Side-chain changes in a nanobody designed against RimM

Target, ribosome maturation factor RimM from Actinomycetes: MRLAVATIASAVGLKGHVRLKVATDDPAARFVPGALLLTDDGELTVADVRSDGKSWQVAFKGHEDRTAAEALRDVRLYIETDNEDAYEDEFFYHELLGLPVVDTAGRELGSVKRIQAMPGHDLIIVETARGEVMVPFVSELVPEVTQSGVVVDPPRGLFDDDAEEVRP

Starting binder, a nanobody (VHH) of 117 residues: QWQLVESGGGLVQAGGSLRLSCTASGFTISNYLMGWYRQTAGNEREWVAFIFPNGTAIYADSVKGRFTISRDNAKNTVYLQMNSLKPEDTAVYYCAALFLTTPPGSWGQGTPVTVSS

Folding the sequences together gives this model.
Amino acid sequence: MRLAVATIASAVGLKGHVRLKVATDDPAARFVPGALLLTDDGELTVADVRSDGKSWQVAFKGHEDRTAAEALRDVRLYIETDNEDAYEDEFFYHELLGLPVVDTAGRELGSVKRIQAMPGHDLIIVETARGEVMVPFVSELVPEVTQSGVVVDPPRGLFDDDAEEVRP
Amino acid sequence: QWQLVESGGGLVQAGGSLRLSCTASGFTISNYLMGWYRQTAGNEREWVAFIFPNGTAIYADSVKGRFTISRDNAKNTVYLQMNSLKPEDTAVYYCAALFLTTPPGSWGQGTPVTVSS
């Protein structure tokens, strides 16, 4: 499972620093010089970090001028981790409530209504136009979690109006 | 009052098959997400397979292609057909109703499976 830990915002200054929209509750553990962070298209290595504990500004190796930093705007930064344990380490349950639930193609399926604890994993209860859908919070069904939404990879027919639709 | 009873476990040689059953009493399974879990010595309980009310099934990668979960709502029973068994499948197997009130007491007692080489 990839867990989003930040999104790159605006460039700051002339030496390649970017402001982060932090998504992890432990940014000091994630944003250190030499850290490898995954992106949708590859990887970025942290070169320098400036923080007062609330605001995080990071420069990446190979992106150390303002033009390079501006090109990184809106890039999502992830860690790869053990799915069943890691979402509890990175997100509180209350932060997921009301978030959009989308499929792997980005199509909106519903929103998080509640999360129910189970031994060894949780259940996401998704409110959809046709009612509630239960999704076990396991990597096989939930490849991605961010502060802006939950990506699911549902079996065919689980979301019945099925804009997946090409069910054949 | 609500009870899940697992059966069908035993000793089997590698490459063999077993069919586990889980019969519910005190509630009707037809509207519930049902699942099989297993627990090996010294480890946490892990999911094996889920079956949704509409009959859709999903499997953990370690058992995909070898195990089949099914349900018979008329018998209030869930099955786990386990084929091509490996020593790594040795565990106590538990059935669960995943949406029924969430109490830890929703587990059955488990049925042990031992796969010998």

The site on the target combines strand residues, including Met118, His121, Leu123, Met134 and Pro136, with loop residues such as Pro119, Val138, Leu141, Pro155 and Leu158. It is largely nonpolar, but also includes Arg114, Gln116, Glu132 and Glu140. The starting binder meets it with both its framework and its three complementarity-determining regions (CDRs).

Every structure described here is a computed model, and every binding outcome is a prediction from such models rather than a measurement. Each step modifies the template, meaning the best design so far. All changes are in the binder, and numbering is sequential along each chain instead of following an antibody scheme.

Step 1. Asn31Thr in CDR1 and Pro104Asn in CDR3 replace residues that have no steady contact with the target. For this variant, predicted affinity rises relative to the starting design, and it becomes the template. Neither new residue makes a steady contact in this model, so the contacts do not explain the gain, and neither change can be credited alone.

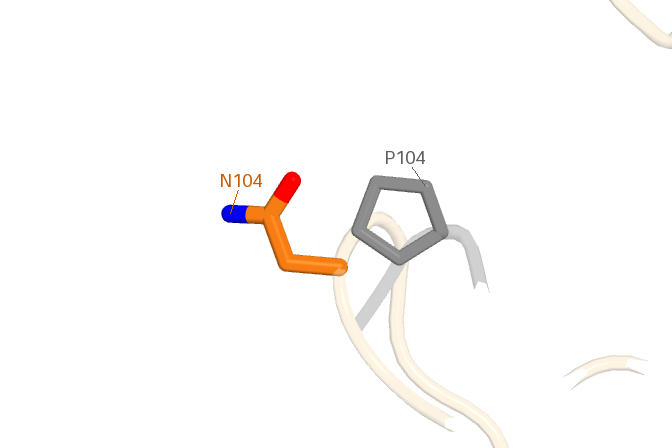
Pro104Asn, with the old side chain gray and the new one orange; target residues, blue in other close-ups, are too distant to be drawn. In every panel, a dashed line is a polar contact in that particular model; the description keeps to bonds found in a majority of the models.

Step 2. Thr56Asn alters a CDR2 residue resting on target Pro155, and Leu98Met alters a CDR3 residue resting on target Leu123. In the modelled complex the pair is affinity-reducing, and the template is kept. Asn56 still meets target Pro155, while Met98 reaches target Met118, Leu123 and Met134. The wider contact does not account for the loss, although ordering a more flexible methionine may carry a cost.

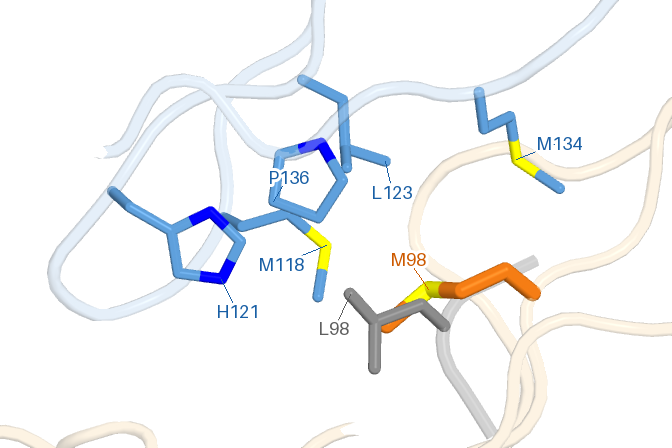
Leu98Met with target Met118, His121, Leu123, Met134 and Pro136.

Step 3. Phe52Ile replaces a CDR2 ring that lies against target Leu141, Pro155 and Leu158. Placed in the template, it shifts predicted binding unfavorably and is not retained. Ile52 only grazes target Pro155 and Arg156, and the binder moves on the target. The shorter, branched side chain probably cannot span this nonpolar patch as the ring does.

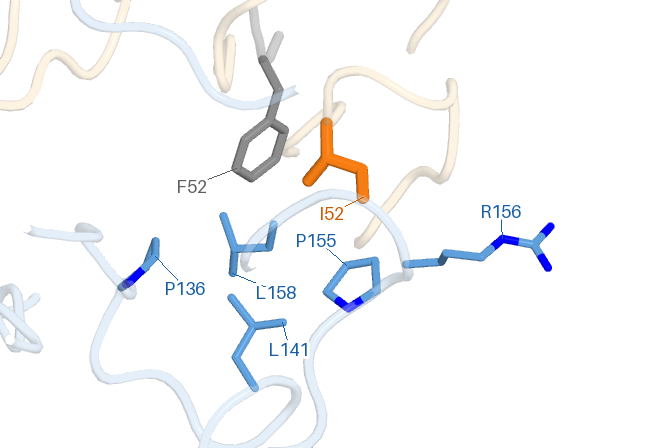
Phe52Ile with target Leu141, Pro155, Arg156 and Leu158.

Step 4. Gly105Ala adds a methyl group at a CDR3 position with no lasting target contact. The binder with this change is predicted to be a much stronger hit than the template, and replaces it. Ala105 sits against target Met118. Elsewhere, binder Glu44 gains contact with target Pro119, binder Leu98 meets target Met134, and the backbone of binder Leu100 hydrogen-bonds to target Arg114. The methyl probably fills a small nonpolar space, and the loss of glycine's flexibility may also steady the loop.

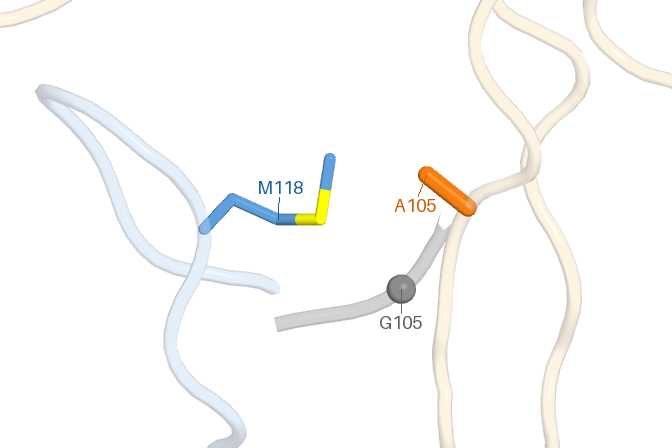
Gly105Ala beside target Met118, with the old binder laid onto the new pose.

Step 5. Phe27Gln in CDR1 replaces a ring touching target Pro168, and Leu98Trp enlarges a residue now touching target Met118 and Met134. The predicted result for binding is a large loss relative to the template, which stands. Gln27 has no steady contact, and Trp98 keeps only target Met118. The binder repositions, and its Leu100 gains contacts while its Leu33 and Glu44 lose some. The indole may be too bulky here, but the missing Phe27 ring could also matter.

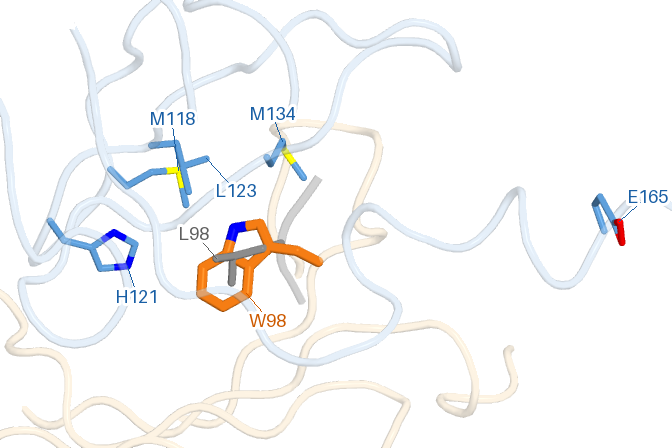
Leu98Trp with target Met118, His121, Leu123 and Met134.

Step 6. Leu33Phe in CDR1 is paired with Pro103Ala in CDR3. Leu33 contacts target Met134 and Pro136, with a backbone hydrogen bond to target Glu165; Pro103 lies against target Arg167 and hydrogen-bonds to it through its own backbone. Carrying both changes, the binder is greatly impaired in predicted binding, and neither is kept. Phe33 meets target Pro136 and Leu158, while Ala103 turns to target Gln116 and Ile125. Binder Asn104 loses a hydrogen bond to target Gln116, suggesting a costly rearrangement of CDR3.

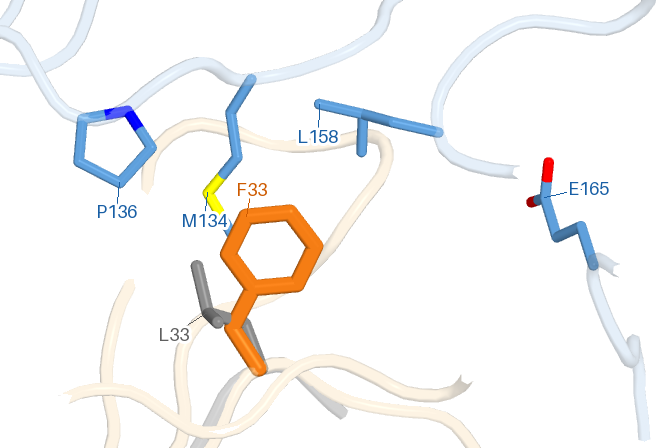
Leu33Phe with target Met134, Pro136, Leu158 and Glu165.

Step 7. Asn54Thr changes a CDR2 residue that hydrogen-bonds to the backbone of target Arg156, and Leu100Asp changes a CDR3 residue lying across target Ile125, Glu132, Val133 and Met134. Predicted affinity falls sharply relative to the template, which is retained. Thr54 only brushes target Arg156. Asp100 keeps the backbone bond to target Arg114 but loses the packing and brings a negative charge near target Glu132. Repulsion and lost contacts at both positions probably contribute.

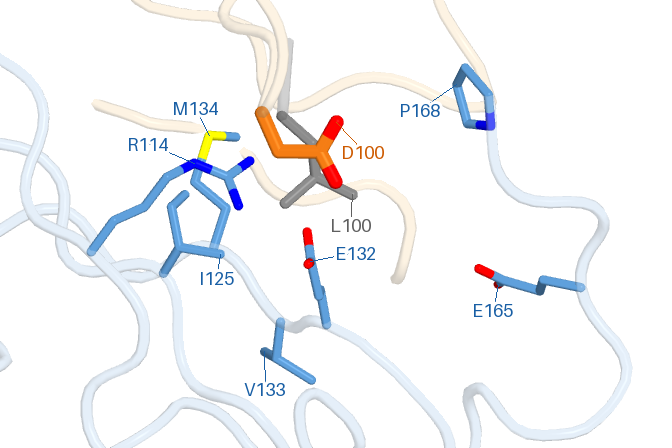
Leu100Asp with target Arg114, Ile125, Glu132, Val133 and Met134.

Step 8. Pro103Gly, made alone, removes the ring that rests on target Arg167. In the modelled complex it is a strongly affinity-reducing change, and the template stays. Gly103 makes only glancing contact with target Gln116, Leu123 and Met134, and binder Asn104 and Glu44 both lose hydrogen bonds to the target. With the present neighboring residues, proline's rigidity may help hold CDR3 in place.

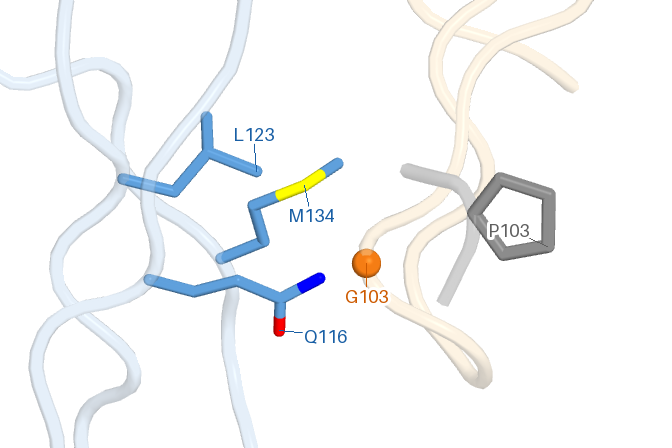
Pro103Gly with target Gln116, Leu123 and Met134, the old binder superposed on the new pose.

Step 9. Leu98Lys and Phe99Lys put adjacent positive charges in CDR3. Leu98 contacts target Met118 and Met134, whereas Phe99 only skims target Leu123, Met134, Glu165 and Arg167. Placed in the template, the pair shifts predicted binding very unfavorably and is dropped. The variant cannot be positioned reliably on the target, so its contacts are unknown. One plausible cause is the cost of stripping water from lysines against a nonpolar surface.

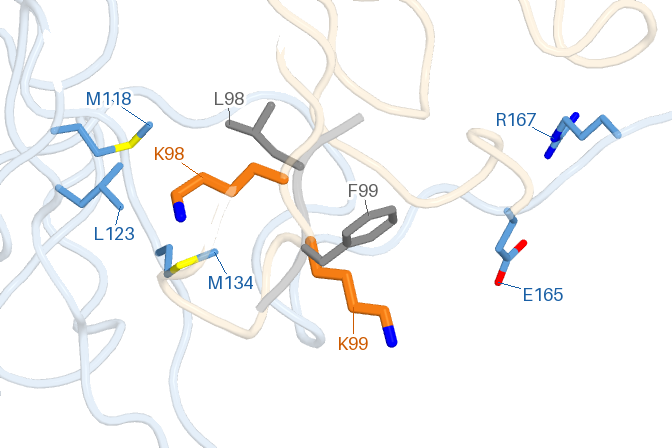
Leu98Lys and Phe99Lys with target Met118, Leu123, Met134, Glu165 and Arg167.

Step 10. Leu33Tyr replaces the leucine on target Met134 and Pro136, and Thr56Glu replaces the threonine on target Pro155. This binder is computed to be a comparable hit to the template, which remains in place. Both new residues keep those contacts and add hydrogen bonds to the target backbone, Tyr33 at target Met134 and Glu56 at target Arg156. Tyr33 also reaches target Leu158, but binder Phe52 leaves it, and binder Glu44 disengages. Gains and losses may roughly cancel.

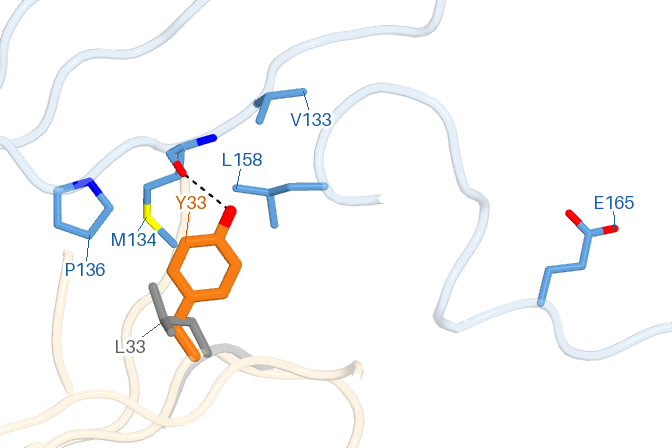
Leu33Tyr with target Val133, Met134, Pro136 and Leu158.

Step 11. Leu100Asn replaces the leucine spanning target Ile125 and Glu132 to Met134. Asn104Gly removes a side chain that, in the current template, hydrogen-bonds to target Gln116 and touches target Leu123. The predicted result for binding is a large loss, and the template is unchanged. Asn100 still touches target Ile125 and hydrogen-bonds to target Glu132, while Gly104 scarcely reaches the target. The new polar bond apparently cannot repay what the two positions give up.

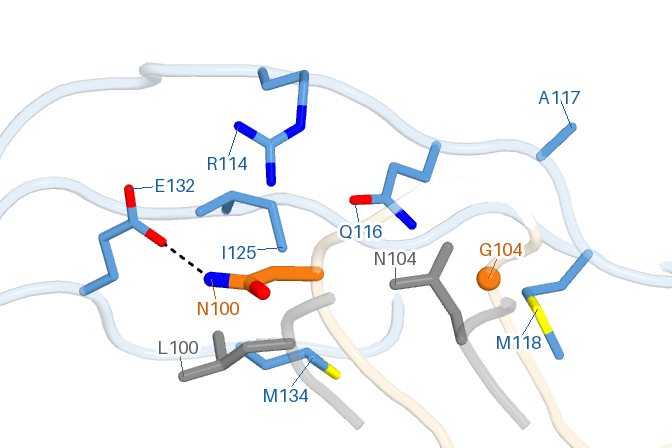
Leu100Asn and Asn104Gly with target Arg114, Gln116, Ile125, Glu132 and Met134.

Step 12. Tyr59Arg changes a CDR2 residue in marginal contact with target Glu140, and Asn104Leu replaces the amide bonded to target Gln116. Carrying these changes, the binder is impaired in predicted binding relative to the template and is set aside. Arg59 remains marginal, without a salt bridge. Leu104 lies against target Gln116 and Met118, but its side chain cannot hydrogen-bond, which may explain part of the decline.

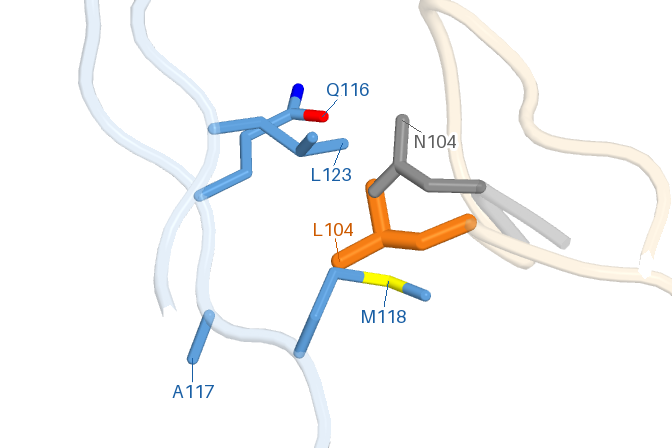
Asn104Leu with target Gln116, Ala117, Met118 and Leu123.

Step 13. Asn104Asp exchanges the amide that contacts target Gln116 and Leu123 for a carboxylate of similar size. Predicted affinity falls steeply, and the template keeps its asparagine. Asp104 holds no steady contact, although the backbone of binder Thr102 now bonds to target Gln116. The aspartate side chain cannot donate a hydrogen bond, and its charge probably favors solvent over this partly nonpolar surface.

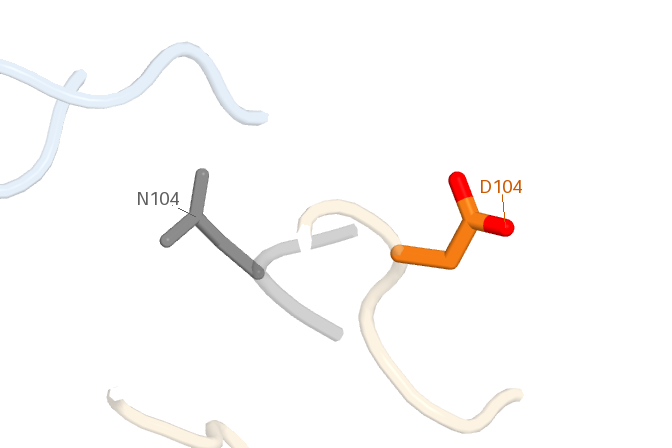
Asn104Asp, with the old binder laid onto the new pose and no target residue near enough to draw.

Step 14. Phe50Tyr adds a hydroxyl to a CDR2 ring on target Pro136, and Pro103Asn replaces the proline on target Arg167. In the modelled complex the pair is strongly affinity-reducing and is not carried forward. Tyr50 adds a hydrogen bond to target His121, and Asn103 moves to target Gln116. The binder framework loses contacts, Glu44 with target Pro119 and Gly120, and Trp47 with target Glu140. These losses may outweigh the new bonds, but the roles of the two changes cannot be separated.

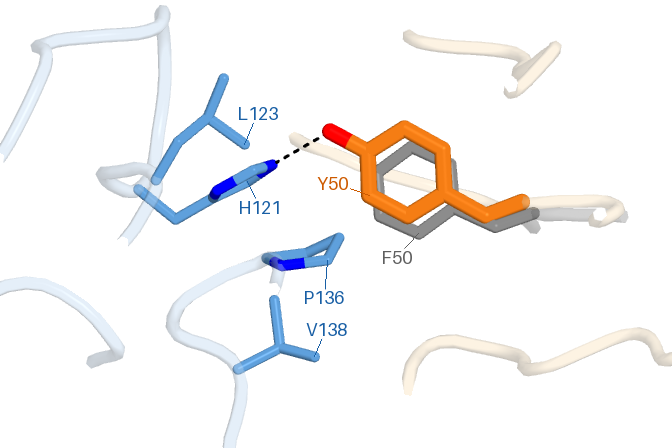
Phe50Tyr with target His121, Leu123, Pro136 and Val138.

Step 15. Leu33Ala shortens the side chain lying on target Met134 and Pro136. Placed in the template, it shifts predicted binding very unfavorably and is discarded. Ala33 has no steady contact, and binder Ala105 and Glu44 also come away from the target. A methyl group is probably too short to reach this patch and support the surrounding interface.

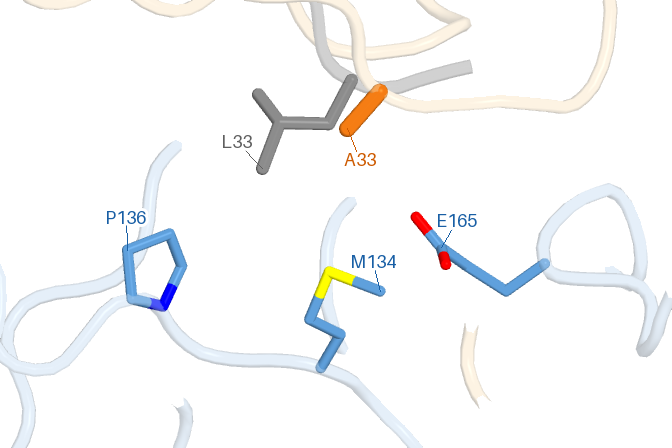
Leu33Ala with target Met134, Pro136 and Glu165.

Step 16. Phe99Ser replaces a ring that only skims the target, and Pro103Gly removes the proline on target Arg167. The binder with both is predicted to be a stronger hit than the template, and succeeds it. Ser99 just grazes target Met134, and the Gly103 backbone hydrogen-bonds to target Gln116. Binder Leu100 forms a backbone-to-backbone hydrogen bond with target Met134 and reaches target Leu158, although binder Leu33 and Glu44 lose contacts. Since Pro103Gly alone gives a large predicted loss, serine at position 99 appears to let the more flexible loop settle differently, perhaps by removing bulk.

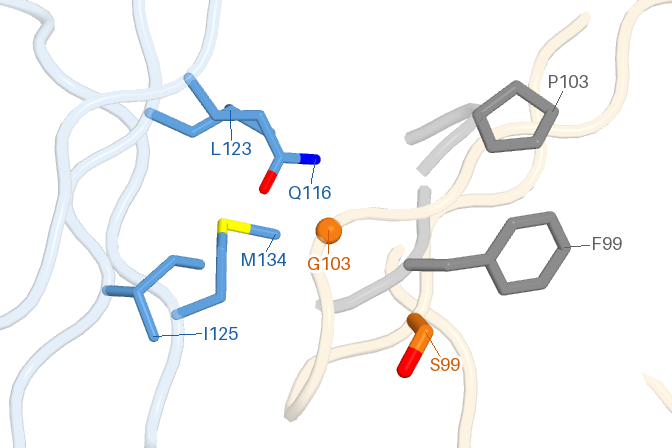
Pro103Gly and Phe99Ser with target Gln116, Leu123, Ile125 and Met134, the old binder superposed on the new pose.

The best design overall is that of step 16, which carries Asn31Thr, Phe99Ser, Pro103Gly, Pro104Asn and Gly105Ala. It is predicted to bind far better than the starting design, and its interface is modelled with confidence.

Final binder: QWQLVESGGGLVQAGGSLRLSCTASGFTISTYLMGWYRQTAGNEREWVAFIFPNGTAIYADSVKGRFTISRDNAKNTVYLQMNSLKPEDTAVYYCAALSLTTGNASWGQGTPVTVSS

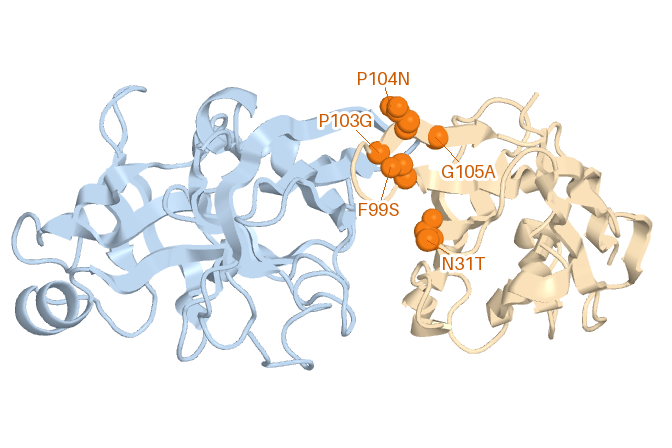
The final complex, with the target pale blue, the binder pale orange and side chains that differ from the start as orange spheres.

The predictions favor a binder that covers the target's nonpolar surface with side chains of matching size: Leu98 on target Met118, Leu123 and Met134, Ala105 on target Met118, Phe52 on target Leu141 and Pro155, and Leu100 on target Leu158. Binder position 33 needs enough length to reach target Pro136; leucine serves, and tyrosine is tolerated alongside Thr56Glu. Binder Tyr37, Trp47, Phe50 and Trp107 supply aromatic contacts around target Met118, His121 and Val138, though only position 50 is varied.

The favored polar contacts are mostly uncharged, with the CDR3 backbone bonding to target Arg114, Gln116 and Met134, and binder Asn54 to the backbone of target Arg156. In the binder, asparagine fares best at position 104 despite lacking a steady contact in the final model, and Gly103 is favored together with Ser99 but not with Phe99. The predictions disfavor shrinking binder positions 33 and 52 or placing aspartate at 104 and, on the evidence of paired changes, charge or great bulk at 98 and polar side chains at 100.